Student: What is the target, and how does the starting design sit on it?
The target sequence: MEEFSEAQRRLREEAPPGPEAGAAARQPALVAIVGKSDSGKTTLIERLLPELTALGLRVGTVKHDAHDFEIDHPGKDSWRHGQAGAAAYAVASPHRLAYVARLDAELPLTAIARRFFGDCDLVLAEGYKRTAPHRVEVFRCAAGHREPLCQPGEALAVVTDADLPHPHRFALDDAAGLARFLAARLDTLRDY
The starting design, a 63-residue minibinder: MLTVEEVIDNLKALKREAKEENPDASYKPEVSDDEEFQVFSLSMKEPDEEEFEPLFLVILIKQ

Backbone model:
């Protein structure tokens, strides 16, 4: 392998060595949908995604406590290696790749957003009620709850069937209104 | 052994490569985060398909 060409050397000399300005693409906007159990967080996100996509946004999702996740791992040899203490393993097929590894540390929500969703405009998190920097609460009186999860002013908007005092209140079925509201605030939602 | 940072960098590369290979497809990146796992996934849907199919799934087991 020969060394770099003269043109390649000049391109390197002209590349700024600085703070990765070209790689410092703005982090995605991040907002969590929070609320008490059975408030309709998942349903709201499912309705919200097509509305946000229709507005031209690239949207990623994070779900906290996703007990409905299934992986093809029980009883497989590769899964047993992971359970027996192997640091990592991979399972590949013609149509998918699964890679399993033990973490030396878990990623907090903000790191997930910055590091995995850097090519998204907005990340919707379901949950993270205590750690999310920006929150929208879903409060469903019909689910039997009498009080919202958030204190006044903690949520930037509320989605509810109740007459809650909030400057930014949306009906449970108004995902389109909420989507426009979030899209108008992306710069604010990138501050975390 | 790979660090969390190296795993995430590999995931970003896999996601970029998938989009470069099939730019007309729709992609759905997702993360599931529970008490035992963080699962990073990318699903893809070709323009003439109705359902997303998984391309890759990376499971990080919490200590």
């Amino acid at each position: 392998m020969e060394e770099f060409s003269e043109a390649q050397r000049r391109l390197r000399e002209e590349a700024p060595p600085g703070p990765e300005a070209g790689a410092a693409a703005r982090q995605p906007a991040l907002v969590a949908i929070v609320g008490k159990s059975d408030s309709g967080k998942t349903t709201l996100i499912e309705r919200l995604l097509p509305e946000l996509t229709a507005l031209g946004l690239r949207v990623g999702t994070v779900k906290h406590d996703a007990h409905d996740f299934e992986i093809d791992h029980p009883g497989k040899d590769s899964w047993r290696h992971g359970q027996a203490g192997a640091a990592a393993y991979a399972v590949a097929s013609p149509h998918r790749l699964a890679y399993v590894a033990r973490l030396d540390a878990e990623l907090p929500l903000t790191a997930i957003a910055r590091r995995f969703f850097g090519d998204c405009d907005l990340v919707l998190a379901e949950g993270y009620k205590r750690t999310a920097p920006h929150r929208v609460e879903v409060f469903r009186c019909a689910a039997g709850h009498r009080e919202p999860l958030c204190q006044p002013g903690e949520a930037l908007a509320v989605v509810t069937d109740a007459d809650l005092p909030h400057p930014h209140r949306f009906a449970l079925d108004d995902a389109a209104g909420l989507a426009r509201f979030l899209a108008a605030r992306l710069d604010t939602l990138r501050d975390y | 052994m790979l660090t969390v940072e190296e795993v995430i960098d590999n995931l970003k590369a896999l996601k970029r490569e998938a989009k470069e290979e099939n730019p007309d497809a729709s992609y759905k990146p997702e993360v599931s985060d529970d008490e035992e796992f963080q699962v990073f996934s990318l699903s893809m849907k070709e323009p003439d398909e109705e359902e997303f199919e998984p391309l890759f799934l990376v499971i990080l087991i919490k200590q």

Tutor: The target is bacterial molybdopterin-guanine dinucleotide biosynthesis protein B, and the design has no reliable placement on it. Every structure and binding outcome here is computed, not measured.

Student: What do binder changes L2E, in a loop, and L57F, in strand 3, do?

Tutor: The candidate is predicted to bind about as well as the start. Neither adopts a dependable pose, so the start remains the current lead.

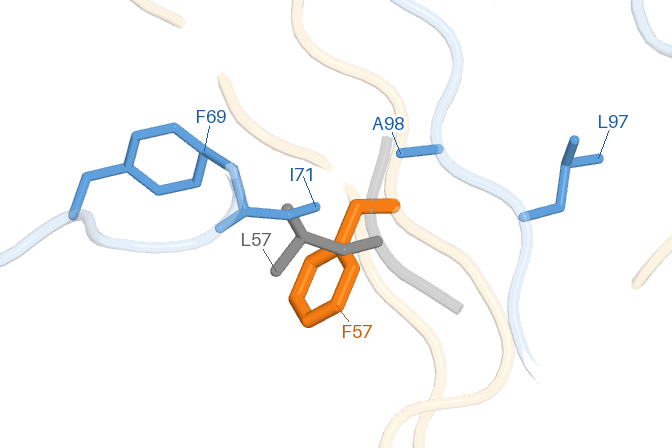
L57F is shown near target F69, I71, L97 and A98, with the old side chain gray, the new one orange and target residues blue. Dashes in these pictures mark polar contacts in a single prediction; only those that persist from model to model count as bonds in the text.

Student: And I61F in strand 3, with K62H in the following loop?

Tutor: That is a poorer predicted binder. Both side chains gain rings, but the placement stays too uncertain to say why that hurts.

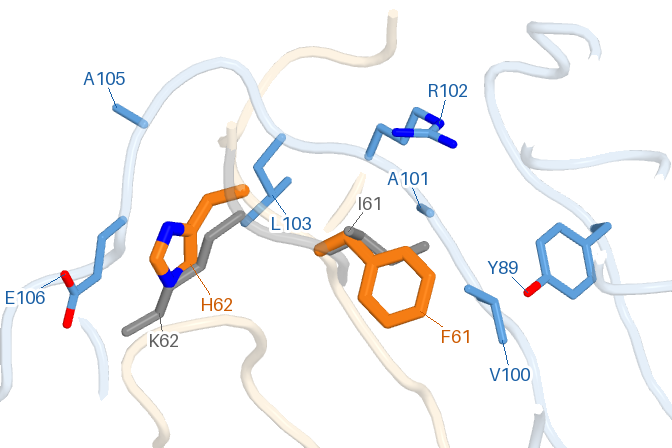
I61F and K62H appear with target V100, R102, L103 and E106.

Student: What about V31I in strand 1, with I61V?

Tutor: It is predicted to bind worse. One side chain gains a carbon and the other loses one, with no trustworthy contacts to interpret.

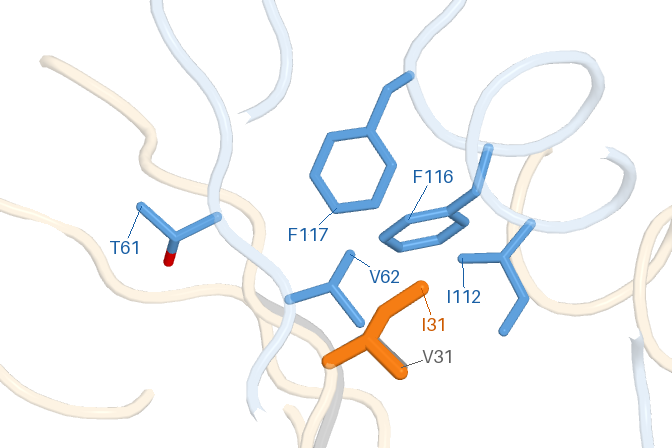
V31I is drawn beside target V62, I112, F116 and F117.

Student: How does F37K, in strand 2, fare?

Tutor: Predicted binding is essentially unchanged. Trading an aromatic ring for a positive charge leaves the pose unresolved, and the start stays.

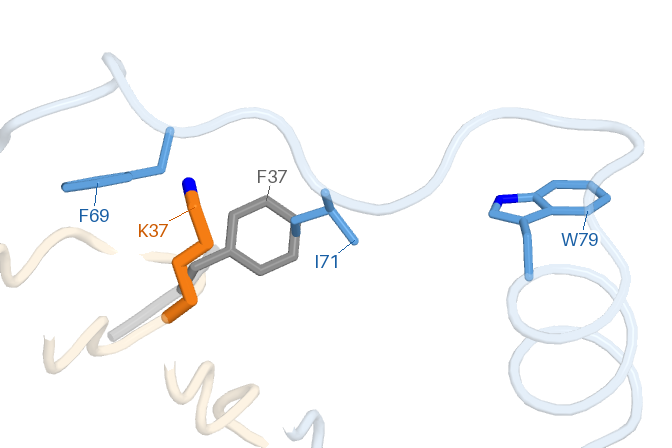
F37K is shown with target F69, I71 and W79.

Student: And I59L with I61L, both in strand 3?

Tutor: This pair makes a poorer predicted binder, still without a settled pose. Isoleucine generally suits strands better than leucine, which might matter.

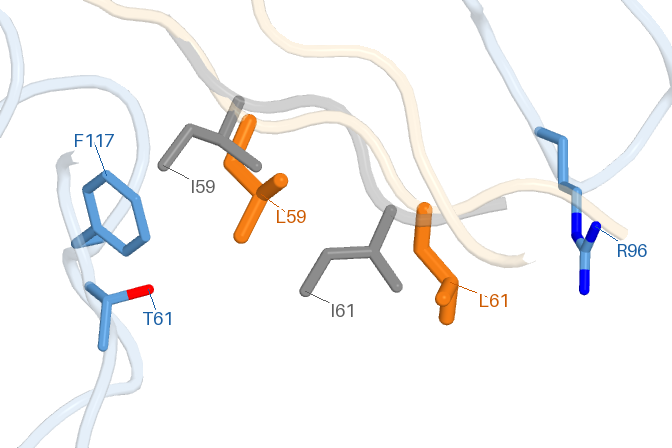
I59L and I61L appear near target T61, R96 and F117, with the old binder laid onto the new pose.

Student: What happens with L60Q, in that same strand?

Tutor: The candidate is predicted to bind worse. A hydrophobic side chain turns polar, though no dependable interface shows what is lost.

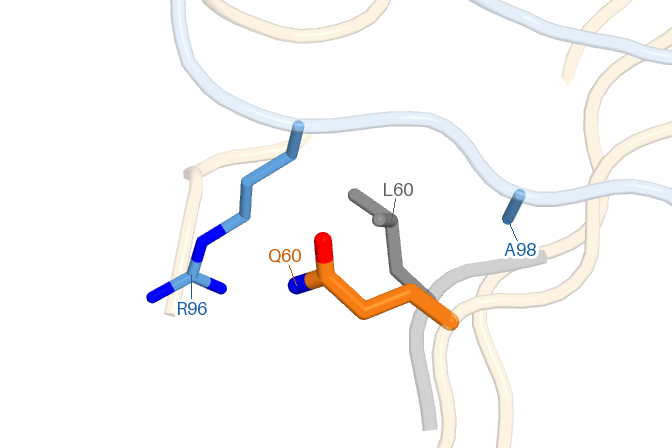
L60Q is drawn near target R96 and A98, with the old binder superposed on the new pose.

Student: What of the loop changes M1I and E35N?

Tutor: They are predicted to bind about equally to the start. The placement remains uncertain, and neither is kept.

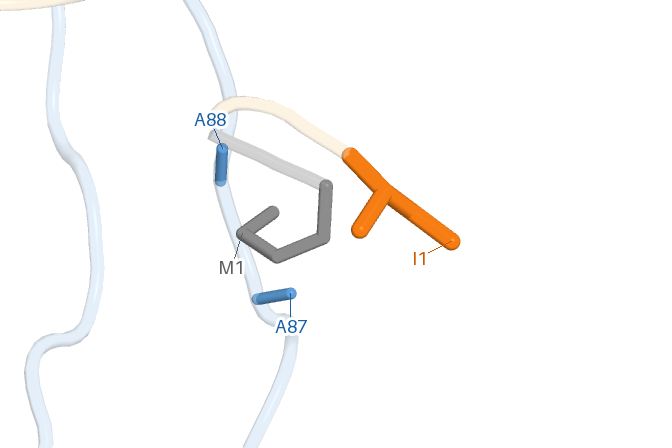
M1I is shown beside target A87 and A88.

Student: And L2F with K15L, the latter in helix 1?

Tutor: The result is a poorer predicted binder. The extra hydrophobic surface brings no convincing pose.

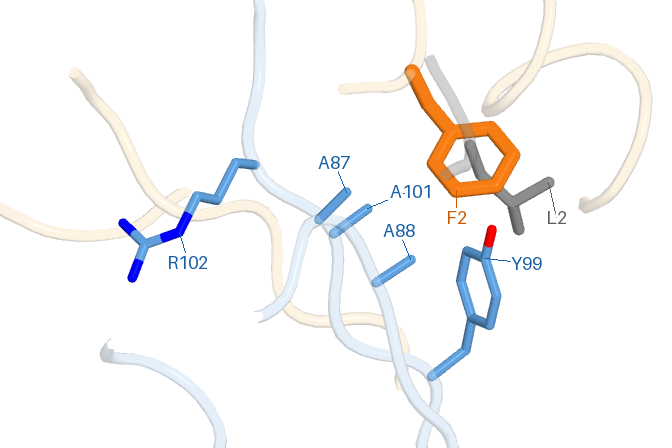
L2F appears with target Y99, A101 and R102.

Student: How about P29L in strand 1 and F40L in strand 2?

Tutor: Together they are predicted to bind worse. With no reliable contacts, I cannot separate their effects.

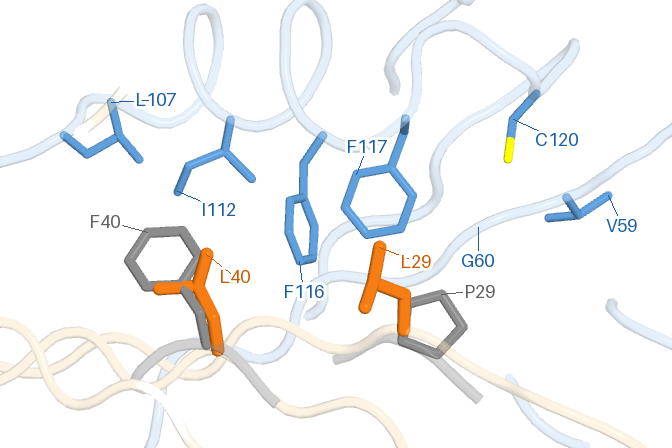
P29L and F40L are drawn among target G60, I112, F116 and F117.

Student: What comes of L14V in helix 1, with I59R?

Tutor: A poorer predicted binder, again without a firm placement. Valine is less suited to helices and arginine brings charge to a hydrophobic stretch, so either could contribute.

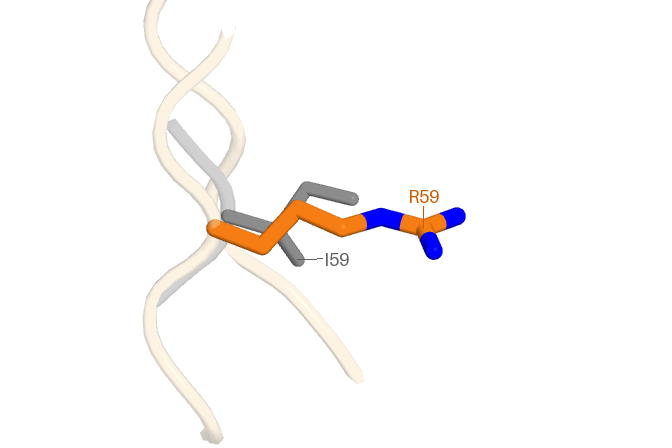
I59R is shown with the old binder laid onto the new pose and no target residue close enough to draw.

Student: And E5A in helix 1, with K28L in strand 1?

Tutor: This candidate is predicted to bind better, and becomes the current lead. A defined pose emerges, with binder A5 grazing target R115 and binder L28 brushing target V59. Such light contacts hardly explain the gain. Removing two charged side chains may help the surfaces meet, but neither change is isolated.

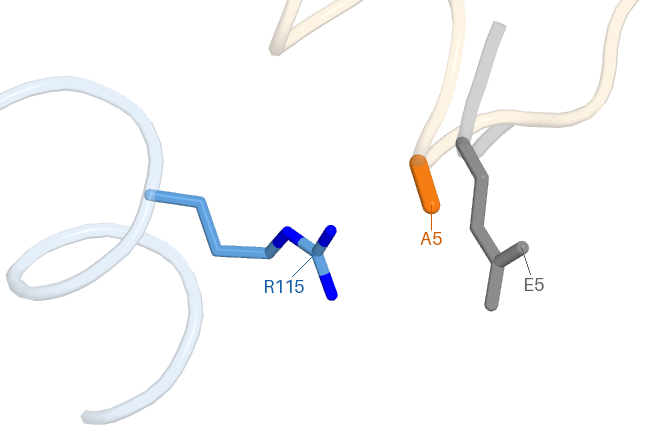
E5A is drawn next to target R115.

Student: What do E17T in helix 1 and M44F in strand 2 do?

Tutor: They give a poorer predicted binder than the current lead. Binder E17 forms a salt bridge with target R10, while binder M44 has no consistent target contact. After the changes, the pose becomes uncertain. Neutral threonine cannot replace that charge pairing, a plausible cause, though the new phenylalanine could also interfere.

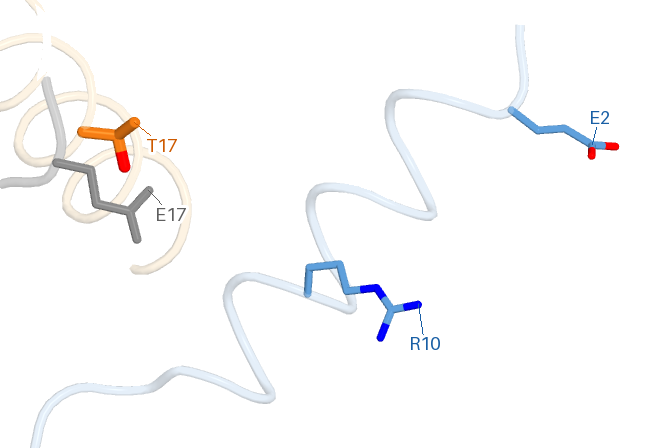
E17T appears with target E2 and R10.

Student: How do K12N in helix 1 and E30S in strand 1 fare?

Tutor: The candidate is predicted to bind far better and takes over as the current lead. Binder K12 has no lasting target contact, whereas N12 hydrogen-bonds to the backbone of target R115. Position 30 only skims target T61, F116 and F117, before and after. Elsewhere, binder D34 now rests against target D65. Asparagine may suit this spot by offering a hydrogen bond without a positive charge near arginine, and serine removes a charge near aromatic rings. Either could drive the gain.

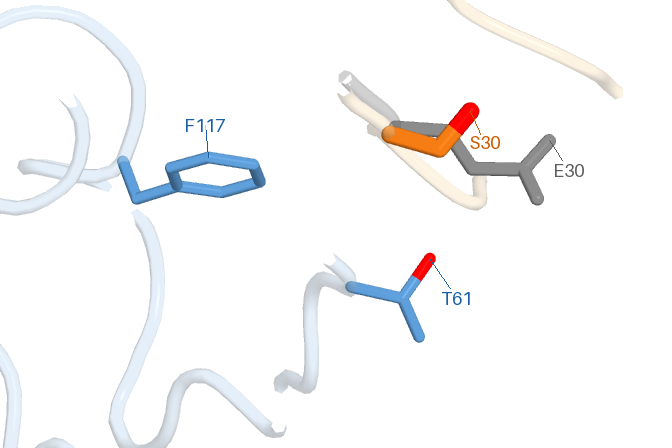
E30S is shown beside target T61 and F117.

Student: And V58A, in strand 3?

Tutor: It is a better predicted binder, so it is carried forward. Both valine and alanine lie against target Y99, so the contacts alone do not explain it. Perhaps the smaller side chain fits more comfortably against the ring.

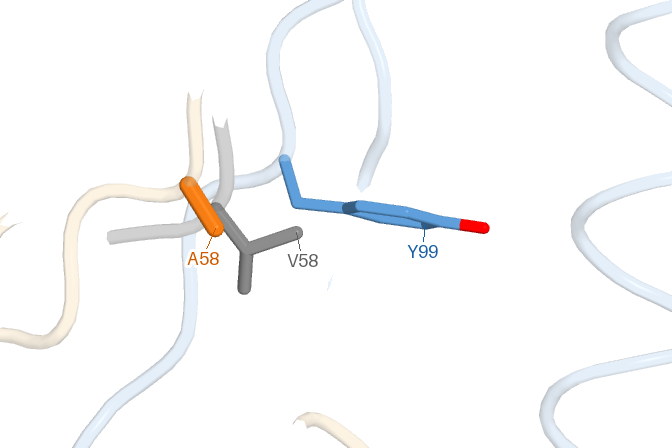
V58A is drawn with target Y99.

Student: What about N10S in helix 1, with K62I in the end loop?

Tutor: This one is predicted to bind worse than the current lead. Binder N10 lightly touches target R10 and L11, and S10 packs against L11. Binder K62 forms a salt bridge with target E106, whereas I62 merely rests against A105 and E106.

Binder I59 also loses its packing on target V100, and binder Q63 its hydrogen bond to the target L103 backbone. Binder E17 comes near the like-charged target E14. Binder D33 gains a backbone hydrogen bond with target A66 and contact with E106, apparently not enough to compensate. The lost salt bridge is a reasonable suspect, but N10S may contribute.

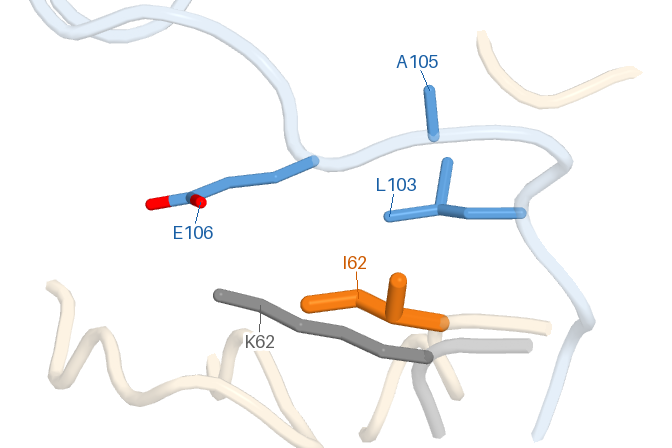
K62I appears with target L103, A105 and E106.

Student: And F37K in strand 2, with L57Q in strand 3?

Tutor: The pair is predicted to bind better and becomes the current lead. Binder F37 packs against target F69 and W79, while K37 lies against I71 instead. Binder L57 contacts target I71 and R96; Q57 hydrogen-bonds to R96 and keeps the backbone bonds to L97 and Y99. A polar partner may suit that arginine. F37K alone makes little difference in the unsettled starting design, but that cannot tell us its share here.

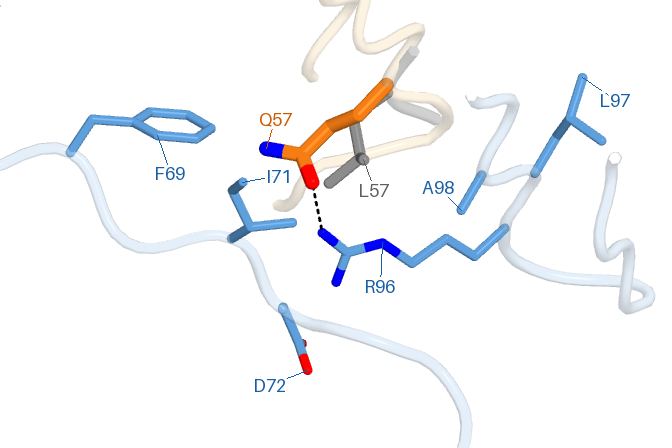
L57Q is shown with target I71, R96, L97 and A98.

Student: Which design is best overall?

Tutor: That one, carrying E5A, K12N, K28L, E30S, F37K, L57Q and V58A. It is predicted to bind far better than the start, with a confidently modelled interface.
Its sequence: MLTVAEVIDNLNALKREAKEENPDASYLPSVSDDEEKQVFSLSMKEPDEEEFEPLFQAILIKQ

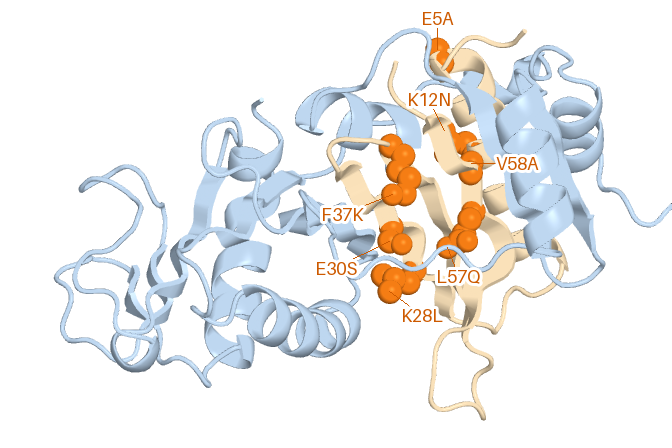
The whole final complex shows the target pale blue, the binder pale orange and side chains that differ from the start as orange spheres.

Student: What does this target want from a binder?

Tutor: The predictions favor backbone pairing along two target strands. Binder residues 29, 31 and 33 pair with target T61, K63 and D65, while 55, 57, 59 and 61 pair with L97, Y99, A101 and L103. Hydrophobic binder residues I8, L11, P29, V31, F40 and F56 cover target F116 and its surroundings, and I59 and I61 pack against target V100. Against target Y99, alanine is preferred to valine at binder position 58.

Polar contacts complete the model. Binder D9 forms a salt bridge with target R115, K15 and K19 with D119, and K62 with E106. Neutral amides at binder 12 and 57 hydrogen-bond to the target R115 backbone and to R96. Uncharged residues at 5, 28 and 30 also accompany predicted gains.

The predictions discourage replacing binder E17 or K62, or disturbing the hydrophobic run at 59 to 61. That advice is tentative, since most of those changes come in pairs, and the ones at 59 to 61 precede any reliable pose.